Substitutions in a nanobody directed at a plasmid maintenance system killer protein

Target, a killer protein from the Terrabacteria group: MRFKDRDIEAFWLDSSRFIPRRVPPELRRSLFRKLQMLDAAEASGSLNDLRVPPSNRLERLSGDRAGCYSIRVNRQWRLCFLWTKHGIEGVELVDYH

Starting nanobody: QVQLQESGGGLVQPGGSLRLSCIASGRTDRISAMGWFRQVPGKERTFVSGIFFIFGLTYYVNSVKGRFTISRDRAKNTVYLQMNSLKPEDTAVYYCAATMRGSNSVYWGQGTQVTVSS

This is the structural model for those sequences.
């Protein structure tokens, strides 16, 4: 899985050492769980796995992010990504306040 | 392409336990995730628990955490929901769901009734 955001990539690779400061502490565990779901969906080759659980609110984006998908971390934060033949790319944490 | 059959529902008293089973048949080799949903008459179907096969990641709605356990028997193409400390609000029809590699569809079973009452 390839990242757009360096701080999220560092967090994914070593969550005990690299903590993204823009993410409130209460959301860090949830963020990591959502990254695990992306990793599992990539490994299985099934985007639709992300509909289980439905709280992910998996959706295909339009406009400036056409071709991207998103899942929700909470009401404010989403993970956006591309689903390609090479796997998940451009993983980005976006503030949807 | 895949058929799902739930079993193990029934009538149980509050505090009791049940184990639901979902047996998959057909193109089971492409199943990548399975889950349990429940529906009360007049309301929409809601998520209970799910499992991603590749890493064995499990997920639960908050109201069942610590009481329900999802598990998988790979050899039998079966997913279980162990339901402990059952409450009247757990009363619903429970549906098994599956997703498959290469499909945009979610596959559903017919449902099994769980009733928790004194």

The site comprised the target's helical stretch from Arg33 to Ser44 and the adjoining residues through Pro54. The binder's CDR2 lay against the helix, CDR1 and CDR3 met Asn48 and Asp49, and framework phenylalanines covered Val52 to Pro54. Numbering is sequential along each chain, without an antibody scheme. All structures and outcomes were computed, and none was tested experimentally. Each mutant was built on and compared with the working design, the best so far.

The first mutant combined I54V and L57F. Ile54 had packed against target Ala40 and Ala43, and Leu57 against Gln36. It was predicted to perform worse than the starting design and was discarded. No reliable pose emerged, although a phenyl ring may have been too bulky beside Gln36.

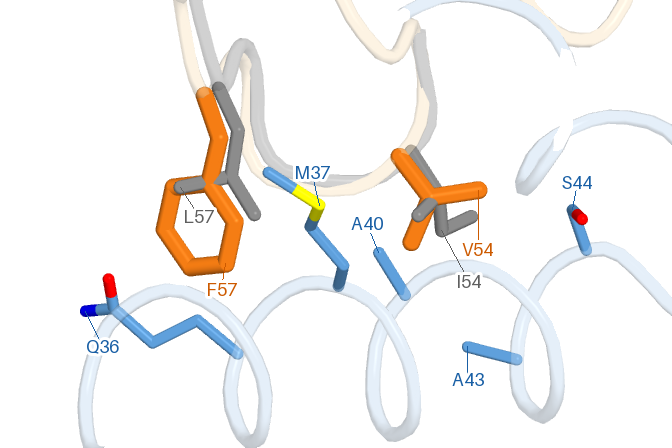
I54V and L57F near target Gln36, Ala40 and Ala43, with old side chains gray, new ones orange and target residues blue. These views use one predicted model apiece and draw its polar contacts as dashes; the text follows the consensus of the predictions, so the two can differ.

F55D and L57M replaced the ring lying on target Asp39, Ala40 and Ala43 and the leucine beside Gln36. This mutant was predicted to stick far less well and was dropped. Its placement was uncertain, but a carboxylate facing Asp39 and two alanines would plausibly be unfavorable.

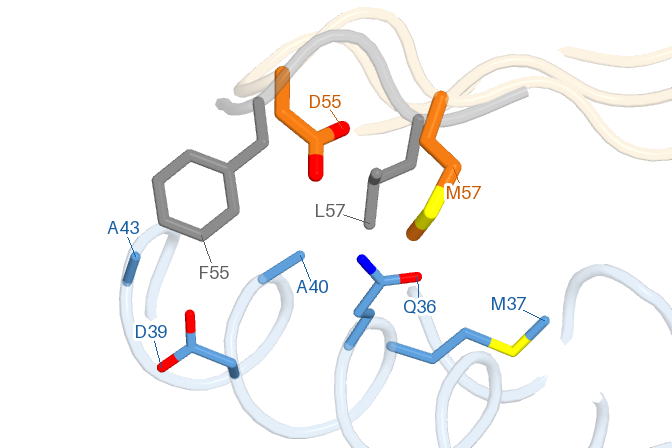
F55D and L57M near target Gln36, Asp39, Ala40 and Ala43.

S32R, R101K and S103D came next. Ser32 had hydrogen-bonded to target Ser46 and Asp49, Arg101 had touched Ser44, and the Ser103 backbone had bonded to Asn48. The modelled grip loosened greatly, and none was kept. The complex was poorly defined; arginine may have been too long for position 32.

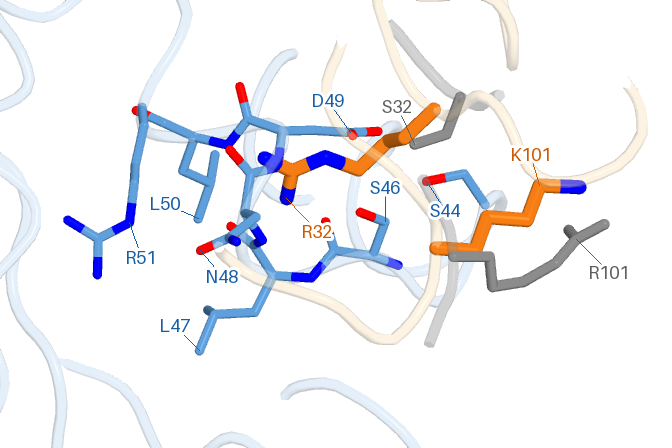
S32R and R101K, overlaid on the earlier pose, near target Ser44, Ser46 and Asp49.

A33P, Y59G and T99P altered all three CDRs. Ala33 had touched target Asp49, Tyr59 had covered Arg33, Met37 and Pro53, and Thr99 had contacted Asn48 and hydrogen-bonded to Asp49. The set appeared highly detrimental to predicted binding and was rejected. No dependable pose remained, perhaps because glycine removed packing surface while the prolines constrained the backbone.

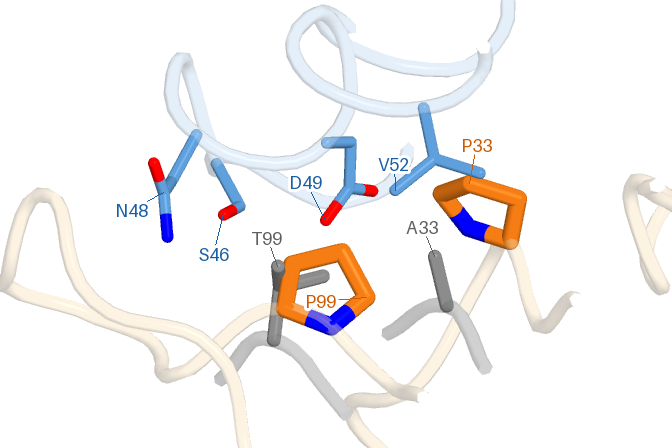
A33P and T99P near target Asn48, Asp49 and Val52.

G35S and L57N changed a glycine that grazed target Val52 and the leucine on Gln36. The mutant performed far worse in the prediction and was set aside. It could not be positioned with confidence, leaving lost nonpolar packing at 57 and crowding at 35 as possible causes.

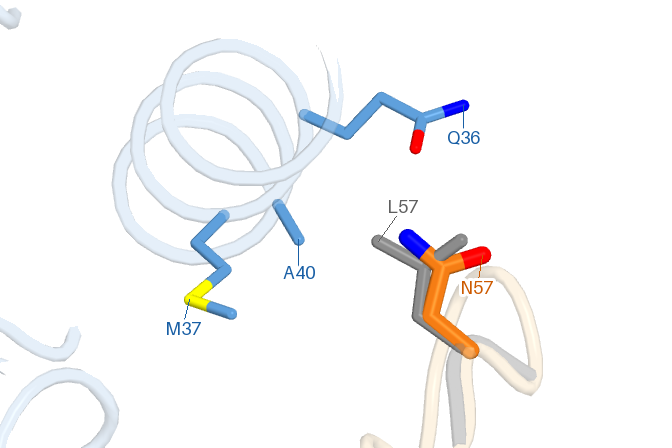
L57N, overlaid on the earlier pose, near target Gln36, Met37 and Ala40.

T99L and S103G affected the residues hydrogen-bonded to target Asp49 and Asn48, respectively. Predicted adhesion fell sharply, so both were abandoned. The pose was unresolved, but leucine has no hydroxyl to offer Asp49, and glycine may have made CDR3 too flexible.

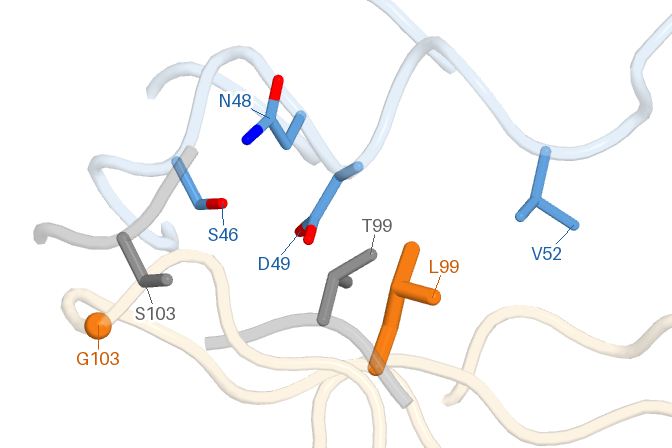
T99L and S103G near target Asn48 and Asp49.

F52W was paired with L57D. Phe52 had nestled among target Met37, Ala40, Asp49 and Val52, with Leu57 on Gln36. The computed grip weakened markedly, and the pair was discarded. With no trustworthy pose, neither an oversized indole nor the added charge could be singled out.

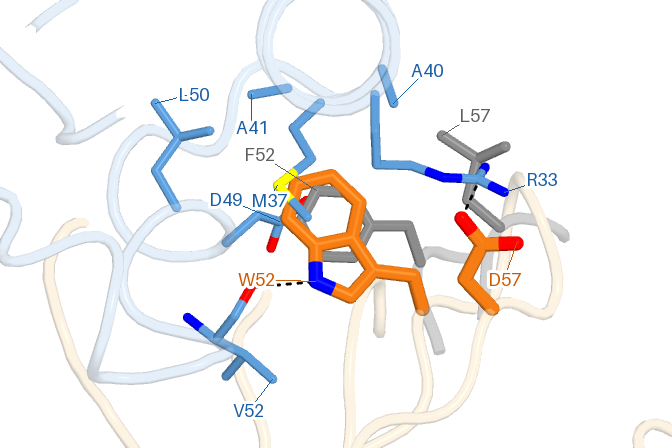
F52W and L57D near target Met37, Ala40, Asp49 and Val52.

S32F and G35D replaced the serine bonded to target Ser46 and Asp49 and the glycine near Val52. They appeared strongly harmful to modelled binding and were not retained. No settled pose was found. Phenylalanine cannot make the serine's hydrogen bonds, and aspartate may have buried a charge.

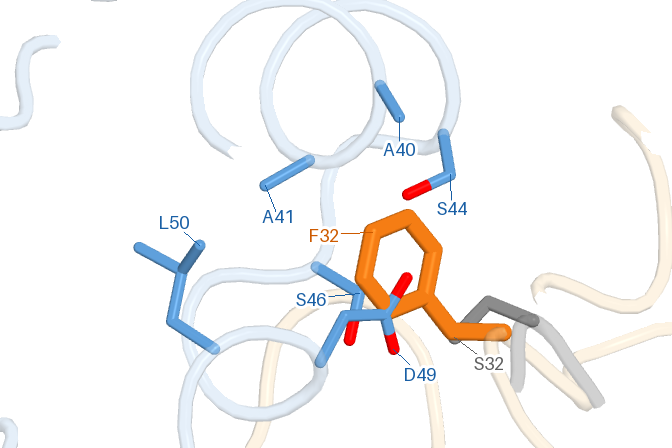
S32F, overlaid on the earlier pose, near target Ser44, Ser46 and Asp49.

F52W was then combined with I54Y, changing both binder residues that met target Ala40 from this side of CDR2. Predicted performance was far poorer, and the starting design remained in place. The binding mode was uncertain; the larger rings may have held the loop away from the helix.

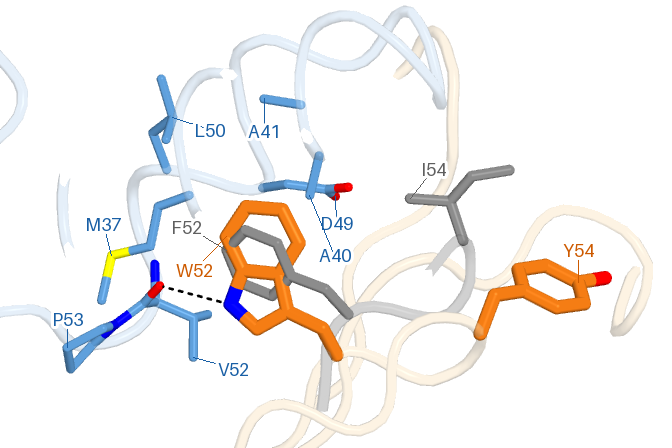
F52W and I54Y near target Met37, Ala40, Asp49 and Val52.

F55M, Y59I and V106I followed. Phe55 had rested on target Asp39, Ala40 and Ala43, and Tyr59 on Arg33, Met37 and Pro53, while Val106 had no persistent contact. This mutant was predicted to stick far better and became the working design. Met55 retained the alanines, Ile59 kept the tyrosine's partners, and Ile106 reached Arg51. The binder's Asn104 backbone switched its hydrogen bond from Asn48 to Arg51, and Ile54 left Ala40. New packing on Arg51 may have helped, although no substitution was tested alone.

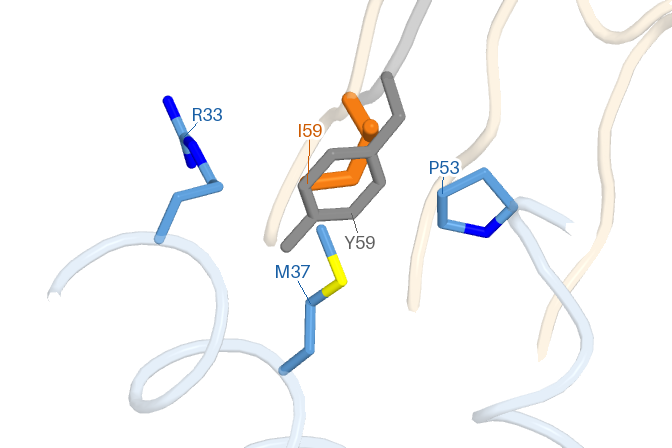
Y59I near target Arg33, Met37 and Pro53.

T58R and I106K changed a threonine now only brushing target Arg33 and the isoleucine on Arg51. The modelled hold slackened greatly, and neither was adopted. No reliable pose was obtained, but each substitution put a positive charge near a target arginine, suggesting repulsion.

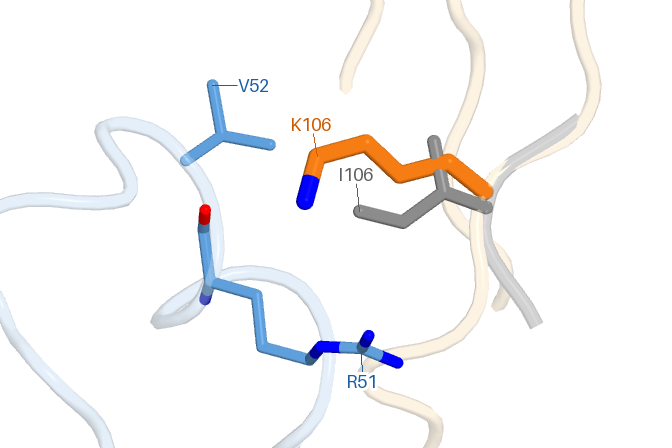
I106K, overlaid on the earlier pose, near target Arg51 and Val52.

A33N and I54V replaced the alanine on target Asp49 and the isoleucine now on Ala43 and Ser44. The pair appeared beneficial to predicted binding and was carried forward. Both positions kept their partners, and the binder's Phe37 gained contact with Val52, possibly reflecting closer seating. Valine was thus tolerated at 54, hinting that L57F or the different background explained the first mutant's decline.

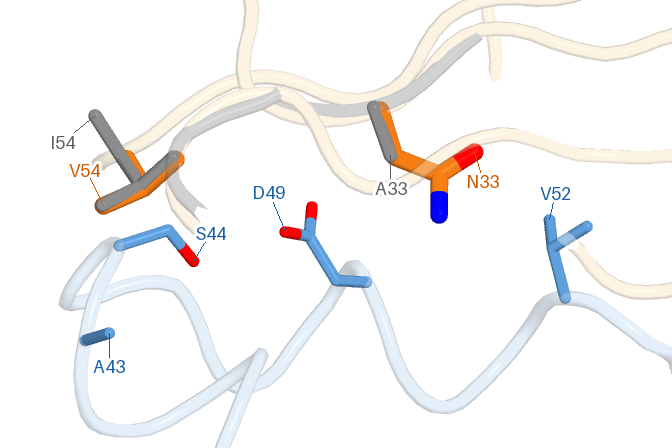
A33N and I54V near target Ala43, Ser44, Asp49 and Val52.

V54T and I106K introduced polar groups where the binder touched target Ala43, Ser44 and Arg51. Computed performance dropped steeply, and the mutant was rejected. The pose was again undetermined. Both mutants containing Lys106 had fared badly, consistent with repulsion by Arg51, though Thr54 may have contributed.

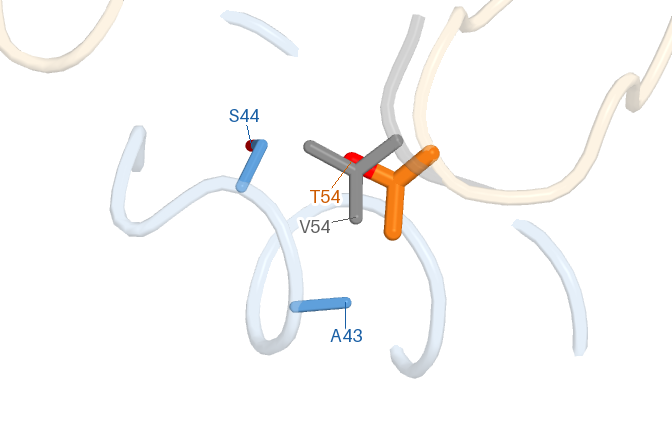
V54T near target Ala43 and Ser44.

M34V changed a residue with no lasting target contact, while I59Y restored tyrosine against target Arg33, Met37 and Pro53. The mutant was predicted to adhere better and became the working design. Val34 stayed off the interface, and Tyr59 packed on Met37 and Pro53 without Arg33. The binder's Asn33 now hydrogen-bonded to the backbone of Asp49 and Val52, and Thr99 added packing on Asp49. Either substitution might have nudged the loops into this arrangement.

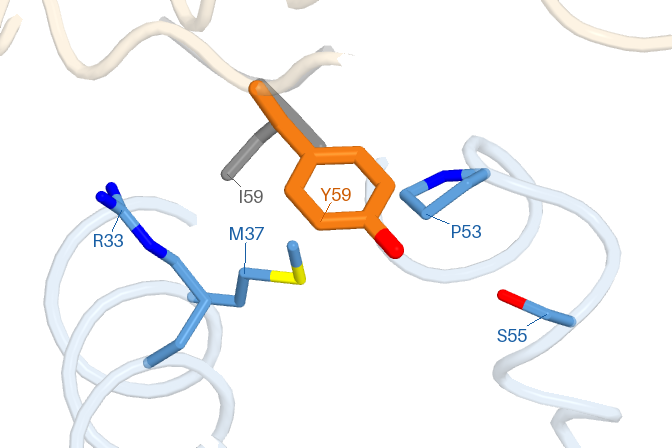
I59Y near target Arg33, Met37 and Pro53.

N33S and Y59E replaced that hydrogen-bonding asparagine and the ring on target Met37 and Pro53. The predicted grip loosened considerably, and both were dropped. Ser33 scarcely reached Asp49 and Val52. Glu59 formed a salt bridge with target Arg33 and kept Met37 but lost Pro53, while Val52 exchanged the binder's Phe37 for Phe52. The salt bridge apparently could not repay the lost bonds and packing.

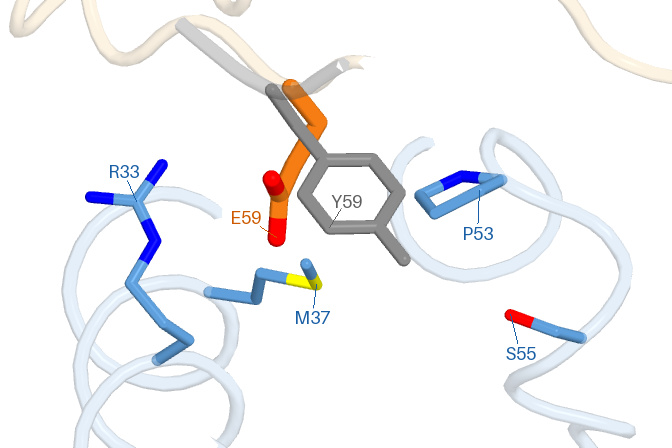
Y59E near target Arg33, Met37 and Pro53.

S32K, N33F and V54R enlarged residues bonded to target Asp49 and Val52 or packed on Ala43 and Ser44. They appeared very damaging to modelled binding and were discarded. No credible pose resulted, perhaps because these close-fitting positions lacked room.

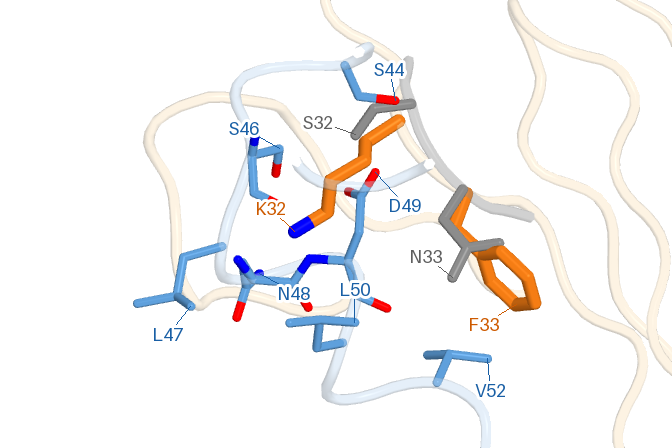
S32K and N33F, overlaid on the earlier pose, near target Ser46, Asp49 and Val52.

N33M and S103M replaced the asparagine bonded to target Asp49 and Val52 and the serine whose backbone bonded to Asn48. Predicted performance was much worse, and neither was kept. Met33 packed on Asp49, Val52 and Pro53 without hydrogen bonds, and Met103 hardly met Asn48. In CDR2, Met55 lost Ala43, Leu57 lost Met37 and Thr58 lost its backbone bond to Arg33, which the binder's like-charged Lys65 now approached. The added bulk may have tilted the binder.

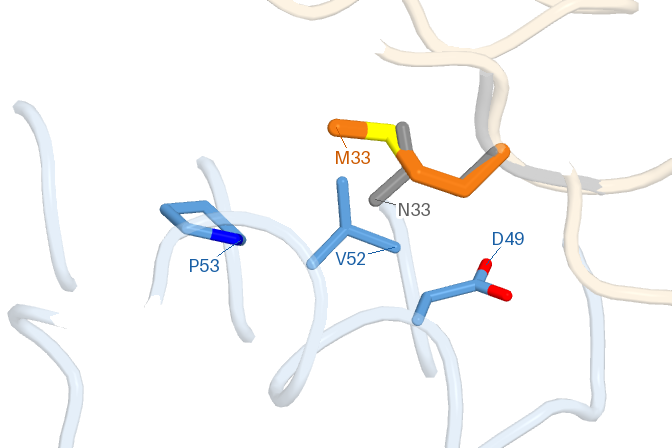
N33M near target Asp49, Val52 and Pro53.

S32N and T99K changed residues that both hydrogen-bonded to target Asp49, with Thr99 also packing there and on Asn48. The mutant was predicted to stick far more weakly and was rejected. It adopted a different pose, with Asn32 bonded to Gln36 and Lys99 salt-bridged to Asp39. Losing the short hydroxyl side chains probably released the binder from Asp49.

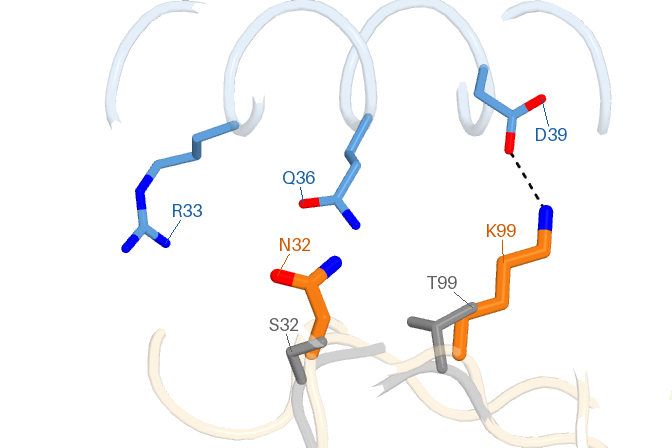
S32N and T99K near target Gln36 and Asp39, with the previous binder overlaid on the new pose.

The best design overall carried A33N, M34V, I54V, F55M and V106I, with Tyr59 restored. Its interface was confidently modelled, and its predicted binding far exceeded that of the start.

Final nanobody: QVQLQESGGGLVQPGGSLRLSCIASGRTDRISNVGWFRQVPGKERTFVSGIFFVMGLTYYVNSVKGRFTISRDRAKNTVYLQMNSLKPEDTAVYYCAATMRGSNSIYWGQGTQVTVSS

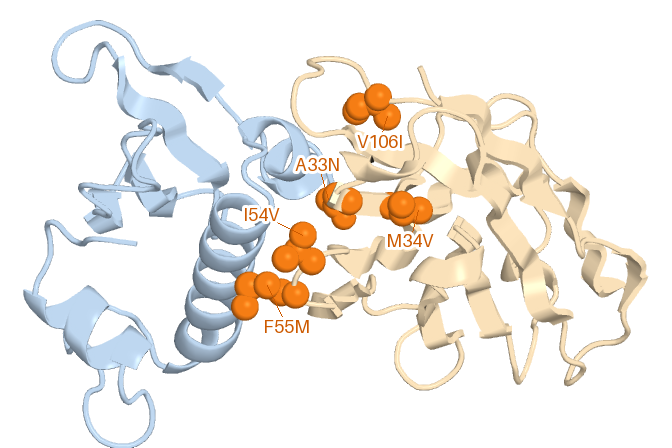
The final complex, with the target pale blue, the binder pale orange and side chains differing from the start as orange spheres.

The predictions favored compact polar groups around target Asp49: binder Ser32 and Thr99 bonding to that residue, and Asn33 to its backbone and that of Val52. Along the helix they favored largely nonpolar packing, with Phe52 and Leu57 around Met37, Val54 on Ala43 and Ser44, and Met55 on Asp39, Ala40 and Ala43. Binder Phe37 and Phe47 covered the Val52 to Pro54 stretch, and tyrosine or isoleucine at 59 spanned Met37 and Pro53. CDR3 supplied backbone bonds to Asn48 and Arg51, with Ile106 against the latter.

The predictions disfavored bulky residues at binder positions 32 and 33, larger rings at 52 and 54, acidic residues at 55, 57 and 59, lysine at 106, and replacing Leu57 or Thr99. New salt bridges did not rescue mutants that gave up hydrogen bonds around Asp49. Because substitutions were always combined, each single-position preference remains an inference.